Reading a Binder Against a Strand Edge: One Design, Step by Step

The target is a protein annotated as "Transposase and inactivated derivatives, from Chitinibacteraceae", and the sequence shown may be only one domain of it. The binder is a single chain of 70 residues. The site poses a mixed chemical problem. A target strand running from about Gly61 to Arg68 offers its backbone for pairing. Beside it lies a greasy patch built from the target's Leu52, Val54, Ala65, Trp91 and Val95. Around these sit many basic target residues (Arg18, Arg51, Lys53, Arg67, Arg68) and two acidic ones, Glu22 and Asp58. A binder must therefore pair with the strand, fill the greasy patch and match the charges, all at once.

Target: MMPPFTLLQLVVEPVDMRLGIEGLSTKIHASLQHSPLEGAAYAFRNQRSNRLKVLLWDRSGVWLAQRRLHHGRFVWPQAGDALFTLDAAQWQWLVSGVDWQRLSPPPLPEYAY

Starting binder: SLRDYWIILYYDRDSIGSPDRRPSQVIVMPDPSPEINRQYEERMRRAARTDPRSFDELDDADIDAILGLR

In the starting model, binder strand 1 (Trp6 to Tyr11) lay along the target strand, with Trp6 in the greasy patch. A loop and helix near the binder's end, including Asp56, Asp59, Asp60 and Asp64, faced the basic residues. Every verdict on binding below was computed from how a structure-predicting model rated the interface; the structures are models too, and nothing was measured. Each trial altered the parent, the best design so far, and its replacements were kept only if the prediction improved.

Trial 1 tested R13A, at the start of binder helix 1. It probably made no difference to predicted binding. Arg13 had bonded through its side chain to the backbone of the target's Asp58 and Arg59, and through its own backbone to Ser60. Ala13 kept only the backbone bond. The lost side-chain bonds may have been worth little, perhaps because they lay in a polar, exposed spot.

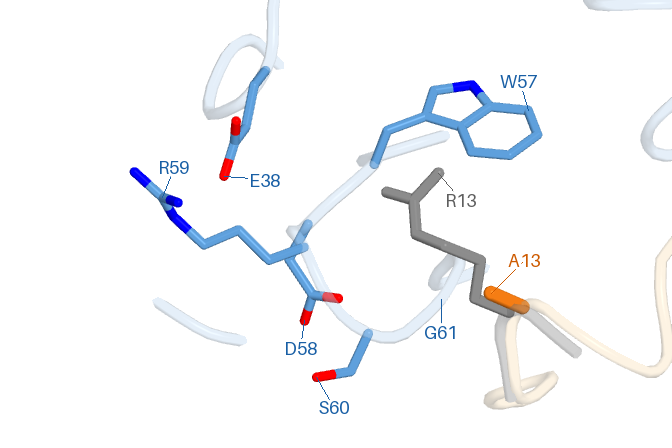
Close-up of R13A, with the old side chain gray, the new one orange and the target's residues, including Asp58, Arg59 and Ser60, blue. The close-ups each come from a single predicted structure, whose polar contacts are dashed; the discussion ignores those that don't recur across predictions.

Trial 2 tested I7L, in the middle of binder strand 1. The I7L variant probably bound as strongly as the parent, by prediction. Residue 7 paired with the target's Gln66 backbone to backbone, and it still did so as leucine, whose side chain also touched Gln66. Swapping one greasy side chain for another of the same size plausibly changed little.

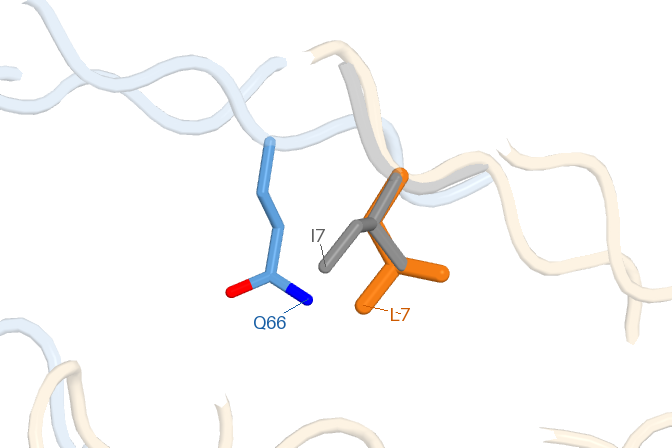
Close-up of I7L beside the target's Gln66.

Trial 3 combined L2M, Y11W and M29S. Computed against the parent, the trio came out flat for binding. Leu2 had rested against the target's His70, and Met2 lost that contact. Trp11 kept the backbone pairing with the target's Val62 and spread over Ile21, Val62 and Leu64, where Tyr11 had covered only Ile21. Ser29 made just a slight contact with the target's Met1. The wider aromatic surface may have offset losses elsewhere, but the trio cannot be separated.

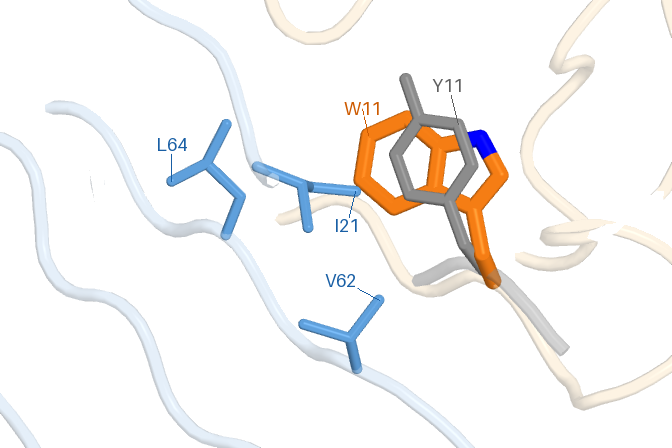
Close-up of Y11W near the target's Ile21, Val62 and Leu64.

Trial 4 combined R21K, I63Y and L69V. It yielded a binder predicted to grip the target just as firmly as the parent. In the loop after helix 1, Arg21 had formed a salt bridge with the target's Glu22, and Lys21 kept it, as its positive charge would allow. Tyr63 settled against the target's Gln66, which Ile63 had only grazed, while residue 69 stayed at the margin.

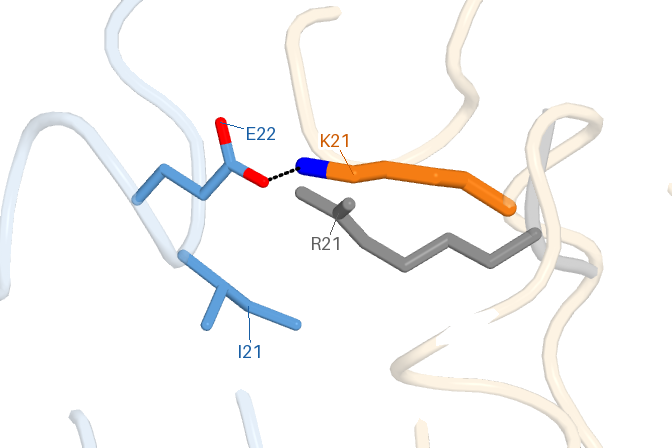
Close-up of R21K near the target's Ile21 and Glu22.

Trial 5 tested R21D, alone. It probably impaired binding, according to the model. The salt bridge to the target's Glu22 vanished, and Asp21 made no lasting contact. The likely reason is charge: an acid placed near an acid is repelled rather than held.

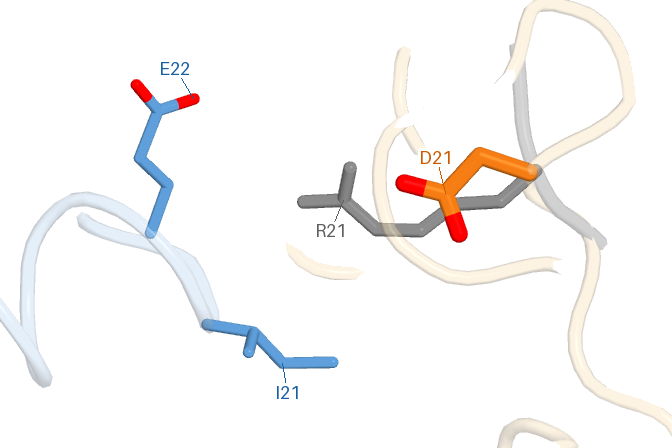
Close-up of R21D near the target's Ile21 and Glu22.

Trial 6 combined Y10W and Y11E, neighbors on binder strand 1. The double variant probably bound less strongly, by prediction. Tyr10 had bonded to the target's Asp58 and Ser60 and lain across Gly61, Val62 and Trp63; Trp10 kept only a bond to Ser60 and contact with Ser60 and Trp63. Glu11 held the pairing with Val62 and still touched Ile21, but a charged side chain suits that greasy neighbor poorly. Either change could have done the harm.

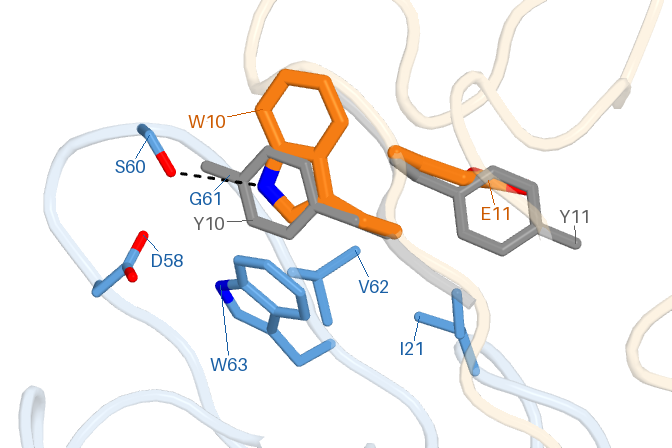
Close-up of Y10W and Y11E near the target's Asp58, Ser60, Val62 and Ile21.

Trial 7 combined Y5E, D56E and D59N. Computed against the parent, it came out flat for binding. Glu5 gained a salt bridge with the target's Arg68 in place of Tyr5's backbone pairing. Glu56 kept Asp56's bonds to the target's Ile21 and Lys53, though it sat near the like-charged Glu22. Asn59 gave up the salt bridge to Arg18. Gains and losses in charge pairing may have balanced.

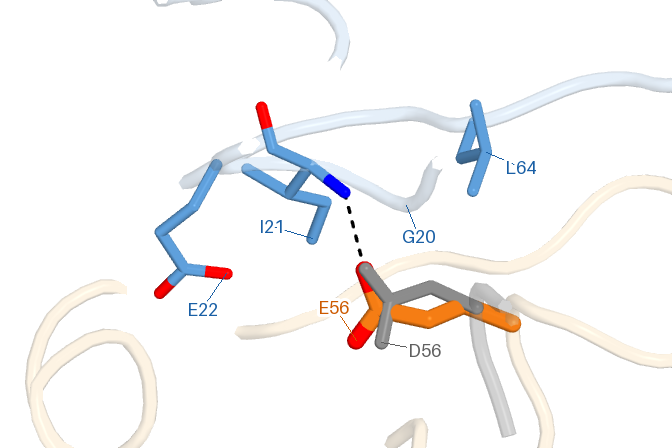
Close-up of D56E near the target's Gly20, Ile21, Glu22 and Leu64.

Trial 8 combined L2N, Y5E and R13H. It yielded a binder predicted to grip the target less firmly than the parent. Asn2 lost the contact with the target's His70, and His13 lost all of Arg13's bonds, including the backbone one to Ser60, leaving only a faint touch. Glu5 again bridged to Arg68. Losing the backbone bond at residue 13 may have mattered, but the trial does not isolate it.

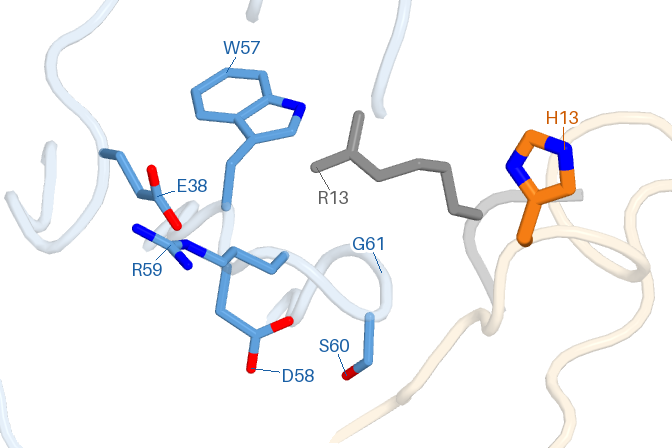
Close-up of R13H near the target's Asp58, Arg59 and Ser60.

Trial 9 combined M29L, D56E and D59N. It probably made no difference to predicted binding. Residue 29 touched nothing on the target before or after. Glu56 again kept the bonds to the target's Ile21 and Lys53, and Asn59 again lost the bridge to Arg18. Because Glu56 preserved the negative charge of Asp56, the loop could plausibly hold its place.

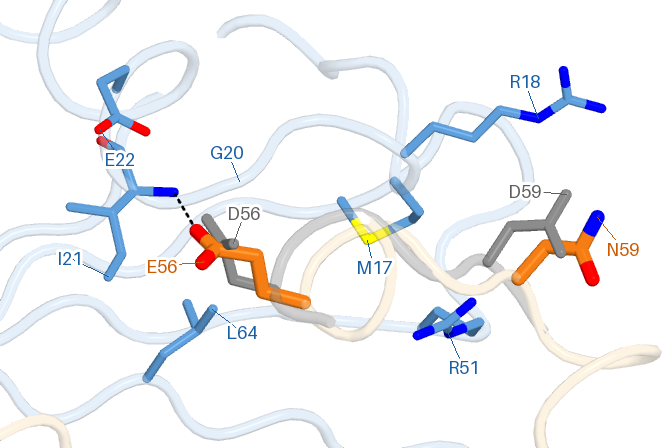
Close-up of D56E and D59N near the target's Arg18, Ile21, Glu22 and Arg51.

Trial 10 combined Y10M, Y11K and D59A. The triple variant probably bound less strongly, by prediction. Met10 lost every hydrogen bond Tyr10 had made to the target's Asp58, Ser60 and Gly61. Lys11 kept the pairing with Val62 and the contact with Ile21, and Ala59 lost the salt bridge to Arg18. Methionine cannot replace tyrosine's polar group, which is one likely cause among three changes.

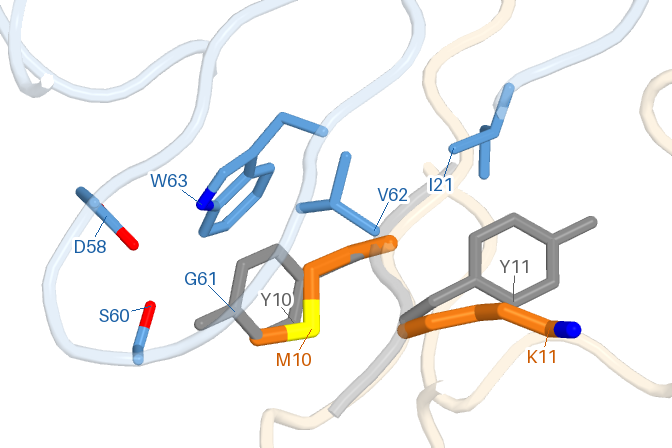
Close-up of Y10M and Y11K near the target's Asp58, Ser60, Trp63 and Ile21.

Trial 11 combined R21Y, D56I and D64W. Computed against the parent, it came out negative for binding. The binder shifted on the target. Tyr21 lost the bridge to the target's Glu22, Ile56 lost every contact with Gly20, Ile21 and Lys53, and Trp64 lost the bridge to Arg68. Three charges disappeared together from a charged rim, which may explain the drop without singling one out.

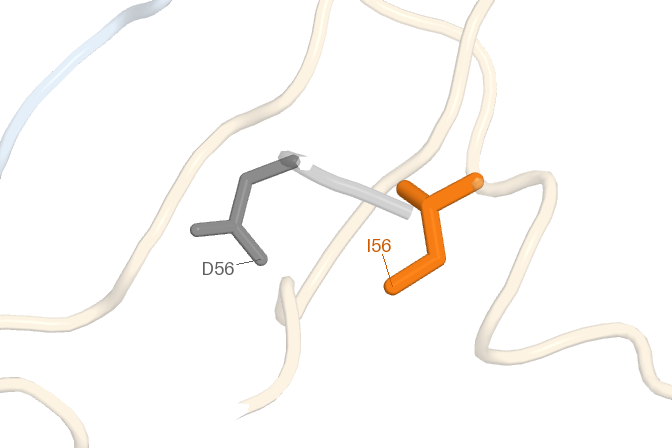
Close-up of D56I, with the old binder laid onto the new pose and no target residue near enough to be drawn.

Trial 12 combined L9M and D64L. It yielded a binder predicted to grip the target more firmly than the parent, so both replacements were carried forward. Met9 kept the backbone pairing with the target's Leu64. Leu64 of the binder, in helix 3, gave up Asp64's salt bridge to the target's Arg68. Binder residue Asp4 gained bonds to the target's Arg67 and His70, yet Tyr5 lost its pairing with Arg68. These contacts do not clearly explain the gain, nor say which replacement brought it.

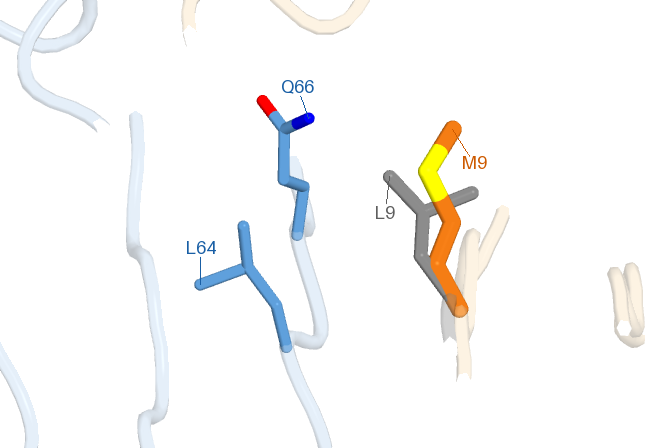
Close-up of L9M near the target's Leu64 and Gln66.

Trial 13 tested D56N on the new parent. It probably impaired binding, and the predicted drop was large. Asp56 had touched the target's Gly20 and Ile21, bonded to the backbone of Ile21, and bonded through its own backbone to Lys53. Asn56 kept none of this. Asparagine is nearly the same size, so the missing negative charge, in a region rich in basic target residues, is the likeliest cause.

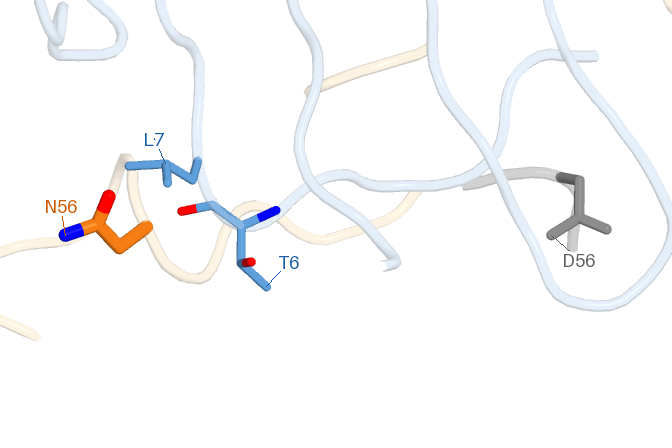
Close-up of D56N, with the old binder laid onto the new pose and the target's Thr6 and Leu7 drawn.

Trial 14 tested W6D, at the start of binder strand 1. The W6D variant probably bound less strongly, by prediction. Trp6 had filled the patch formed by the target's Leu52, Val54, Ala65, Trp91 and Val95. Asp6 instead formed a salt bridge with Arg67 and paired with Gln66. Those polar gains did not make up for the loss, plausibly because a small charged side chain cannot fill a greasy patch.

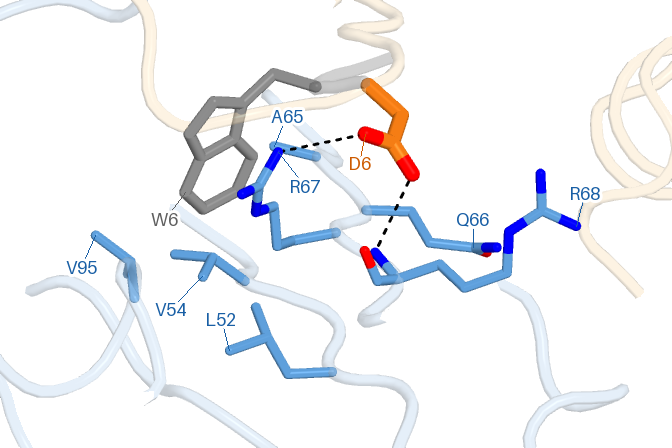
Close-up of W6D near the target's Leu52, Val54, Ala65, Arg67 and Val95.

Trial 15 combined Y5L and Y10W. Computed against the parent, it came out negative for binding. Residue 5 only grazed the target's Gln66, Arg67 and Arg68, before and after. Trp10 lost Tyr10's bonds to the backbone of Ser60 and Gly61 and its contact with Val62, keeping a bond to Ser60. Tryptophan's bulk may fit less well here, though Y5L was not ruled out.

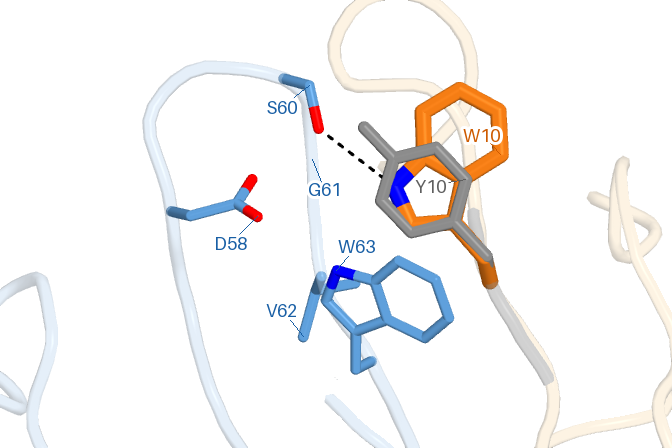
Close-up of Y10W near the target's Asp58, Ser60, Gly61 and Trp63.

Trial 16 tested I16L, in binder helix 1. It yielded a binder predicted to grip the target more firmly than the parent, and it was carried forward. Leu16 still lay against the target's Val62 but no longer touched Gly61. Elsewhere, Tyr10 regained its bond to Asp58, and Arg21 its bridge to Glu22. The spot clearly accepts a greasy side chain, but the contacts do not show why leucine should beat isoleucine.

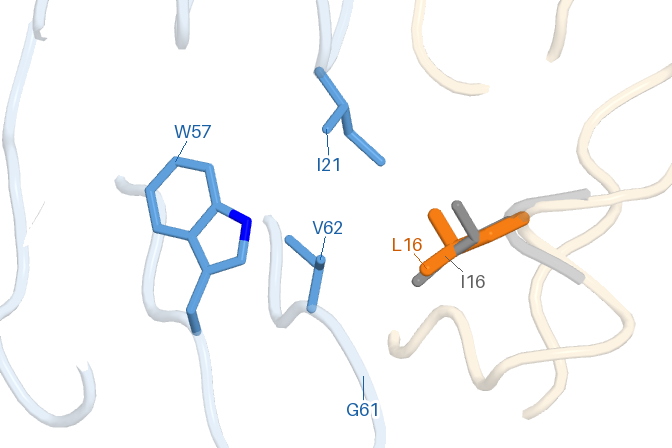
Close-up of I16L near the target's Ile21, Trp57, Gly61 and Val62.

Trial 17 combined Y10R, Y11F and R13A. The trio probably improved binding, by prediction, and all three became part of the parent. Arg10 formed a salt bridge with the target's Asp58 and bonded to Ser60, where Tyr10 had made hydrogen bonds only. Phe11 kept the contacts with Ile21 and Leu64 and the pairing with Val62. Ala13 paired with Ser60 through its backbone. Opposite charges at Arg10 and Asp58 offer a plausible reason, but the three were not tested apart.

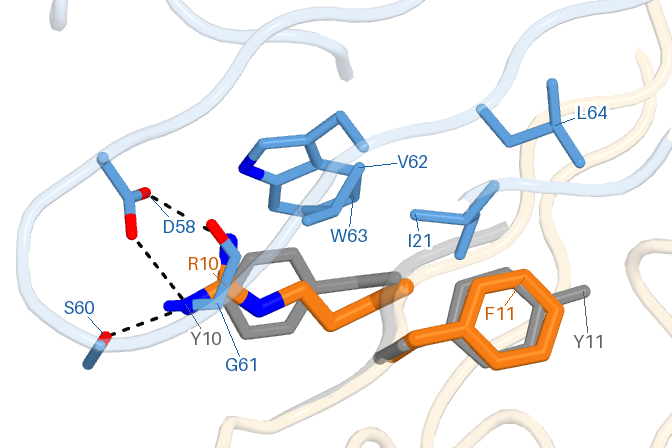
Close-up of Y10R and Y11F near the target's Asp58, Ser60, Ile21 and Leu64.

Trial 18 combined M9R, R10K and Q39E. The triple variant probably bound less strongly, by prediction, and the parent stood. Arg9 kept the pairing with the target's Leu64 and added a bond to Gln66. Lys10 kept its bond to Ser60 but lost the salt bridge to Asp58, and binder residue Asp59 lost its bridge to Arg18. Residue 39 touched nothing on the target. The lost charge pairs may account for the drop, though M9R could also have contributed.

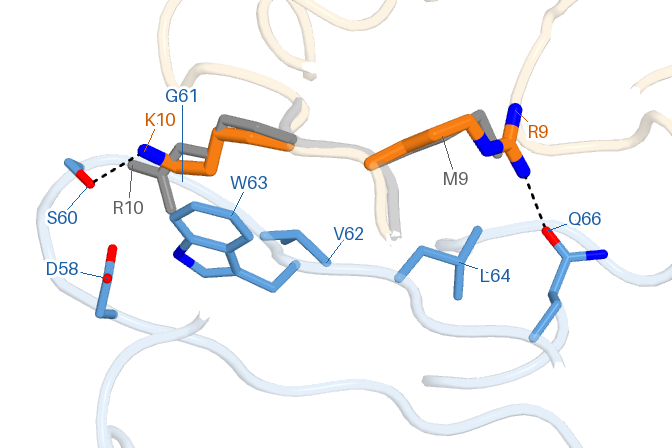
Close-up of R10K and M9R near the target's Asp58, Ser60, Leu64 and Gln66.

The best design overall was therefore the parent left standing from trial 17. It carries L9M, D64L, I16L, Y10R, Y11F and R13A, and it is predicted to bind far more strongly than the starting design.

Final binder: SLRDYWIIMRFDADSLGSPDRRPSQVIVMPDPSPEINRQYEERMRRAARTDPRSFDELDDADILAILGLR

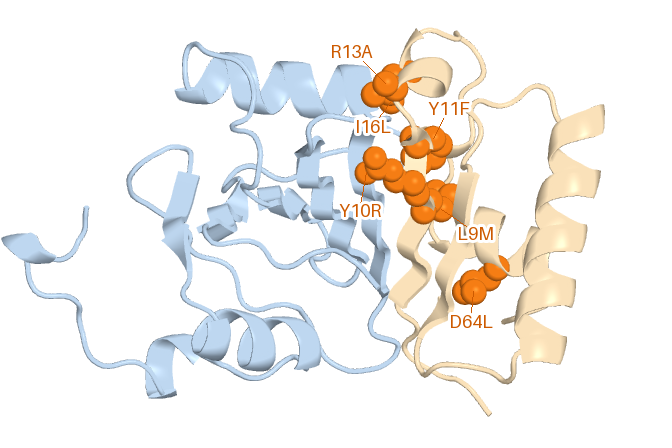
The whole final complex, with the target pale blue, the binder pale orange and the side chains that differ from the start shown as orange spheres.

What does this target want from a binder? The predictions favor a strand laid along the target's own, from Gly61 to Arg68, with a large aromatic side chain at position 6 to fill the greasy patch; an acid there was predicted to be worse. They also favor an acid at position 56, facing the basic rim. Asparagine there was strongly disfavored, while glutamate was tolerated in mixed trials.

Position 10 faces the target's Asp58 and Ser60 and seems to want a side chain that can bond to them. Arginine did best, in company with other changes, while tryptophan, methionine and lysine all appeared in weaker combinations. Position 11, near the target's Ile21 and Leu64, appears to suit aromatic residues; the charged ones came only in losing mixtures. Position 16 wants a greasy residue, with leucine predicted to be better than isoleucine.

Position 21 lies near the target's Glu22, so an acid is best avoided there. A basic residue suits it, although the final model holds no bridge at that point. Position 13 needs no long side chain, since alanine was enough. Not every salt bridge is worth defending, either: the one at position 64 was given up in a trial that was predicted to improve binding.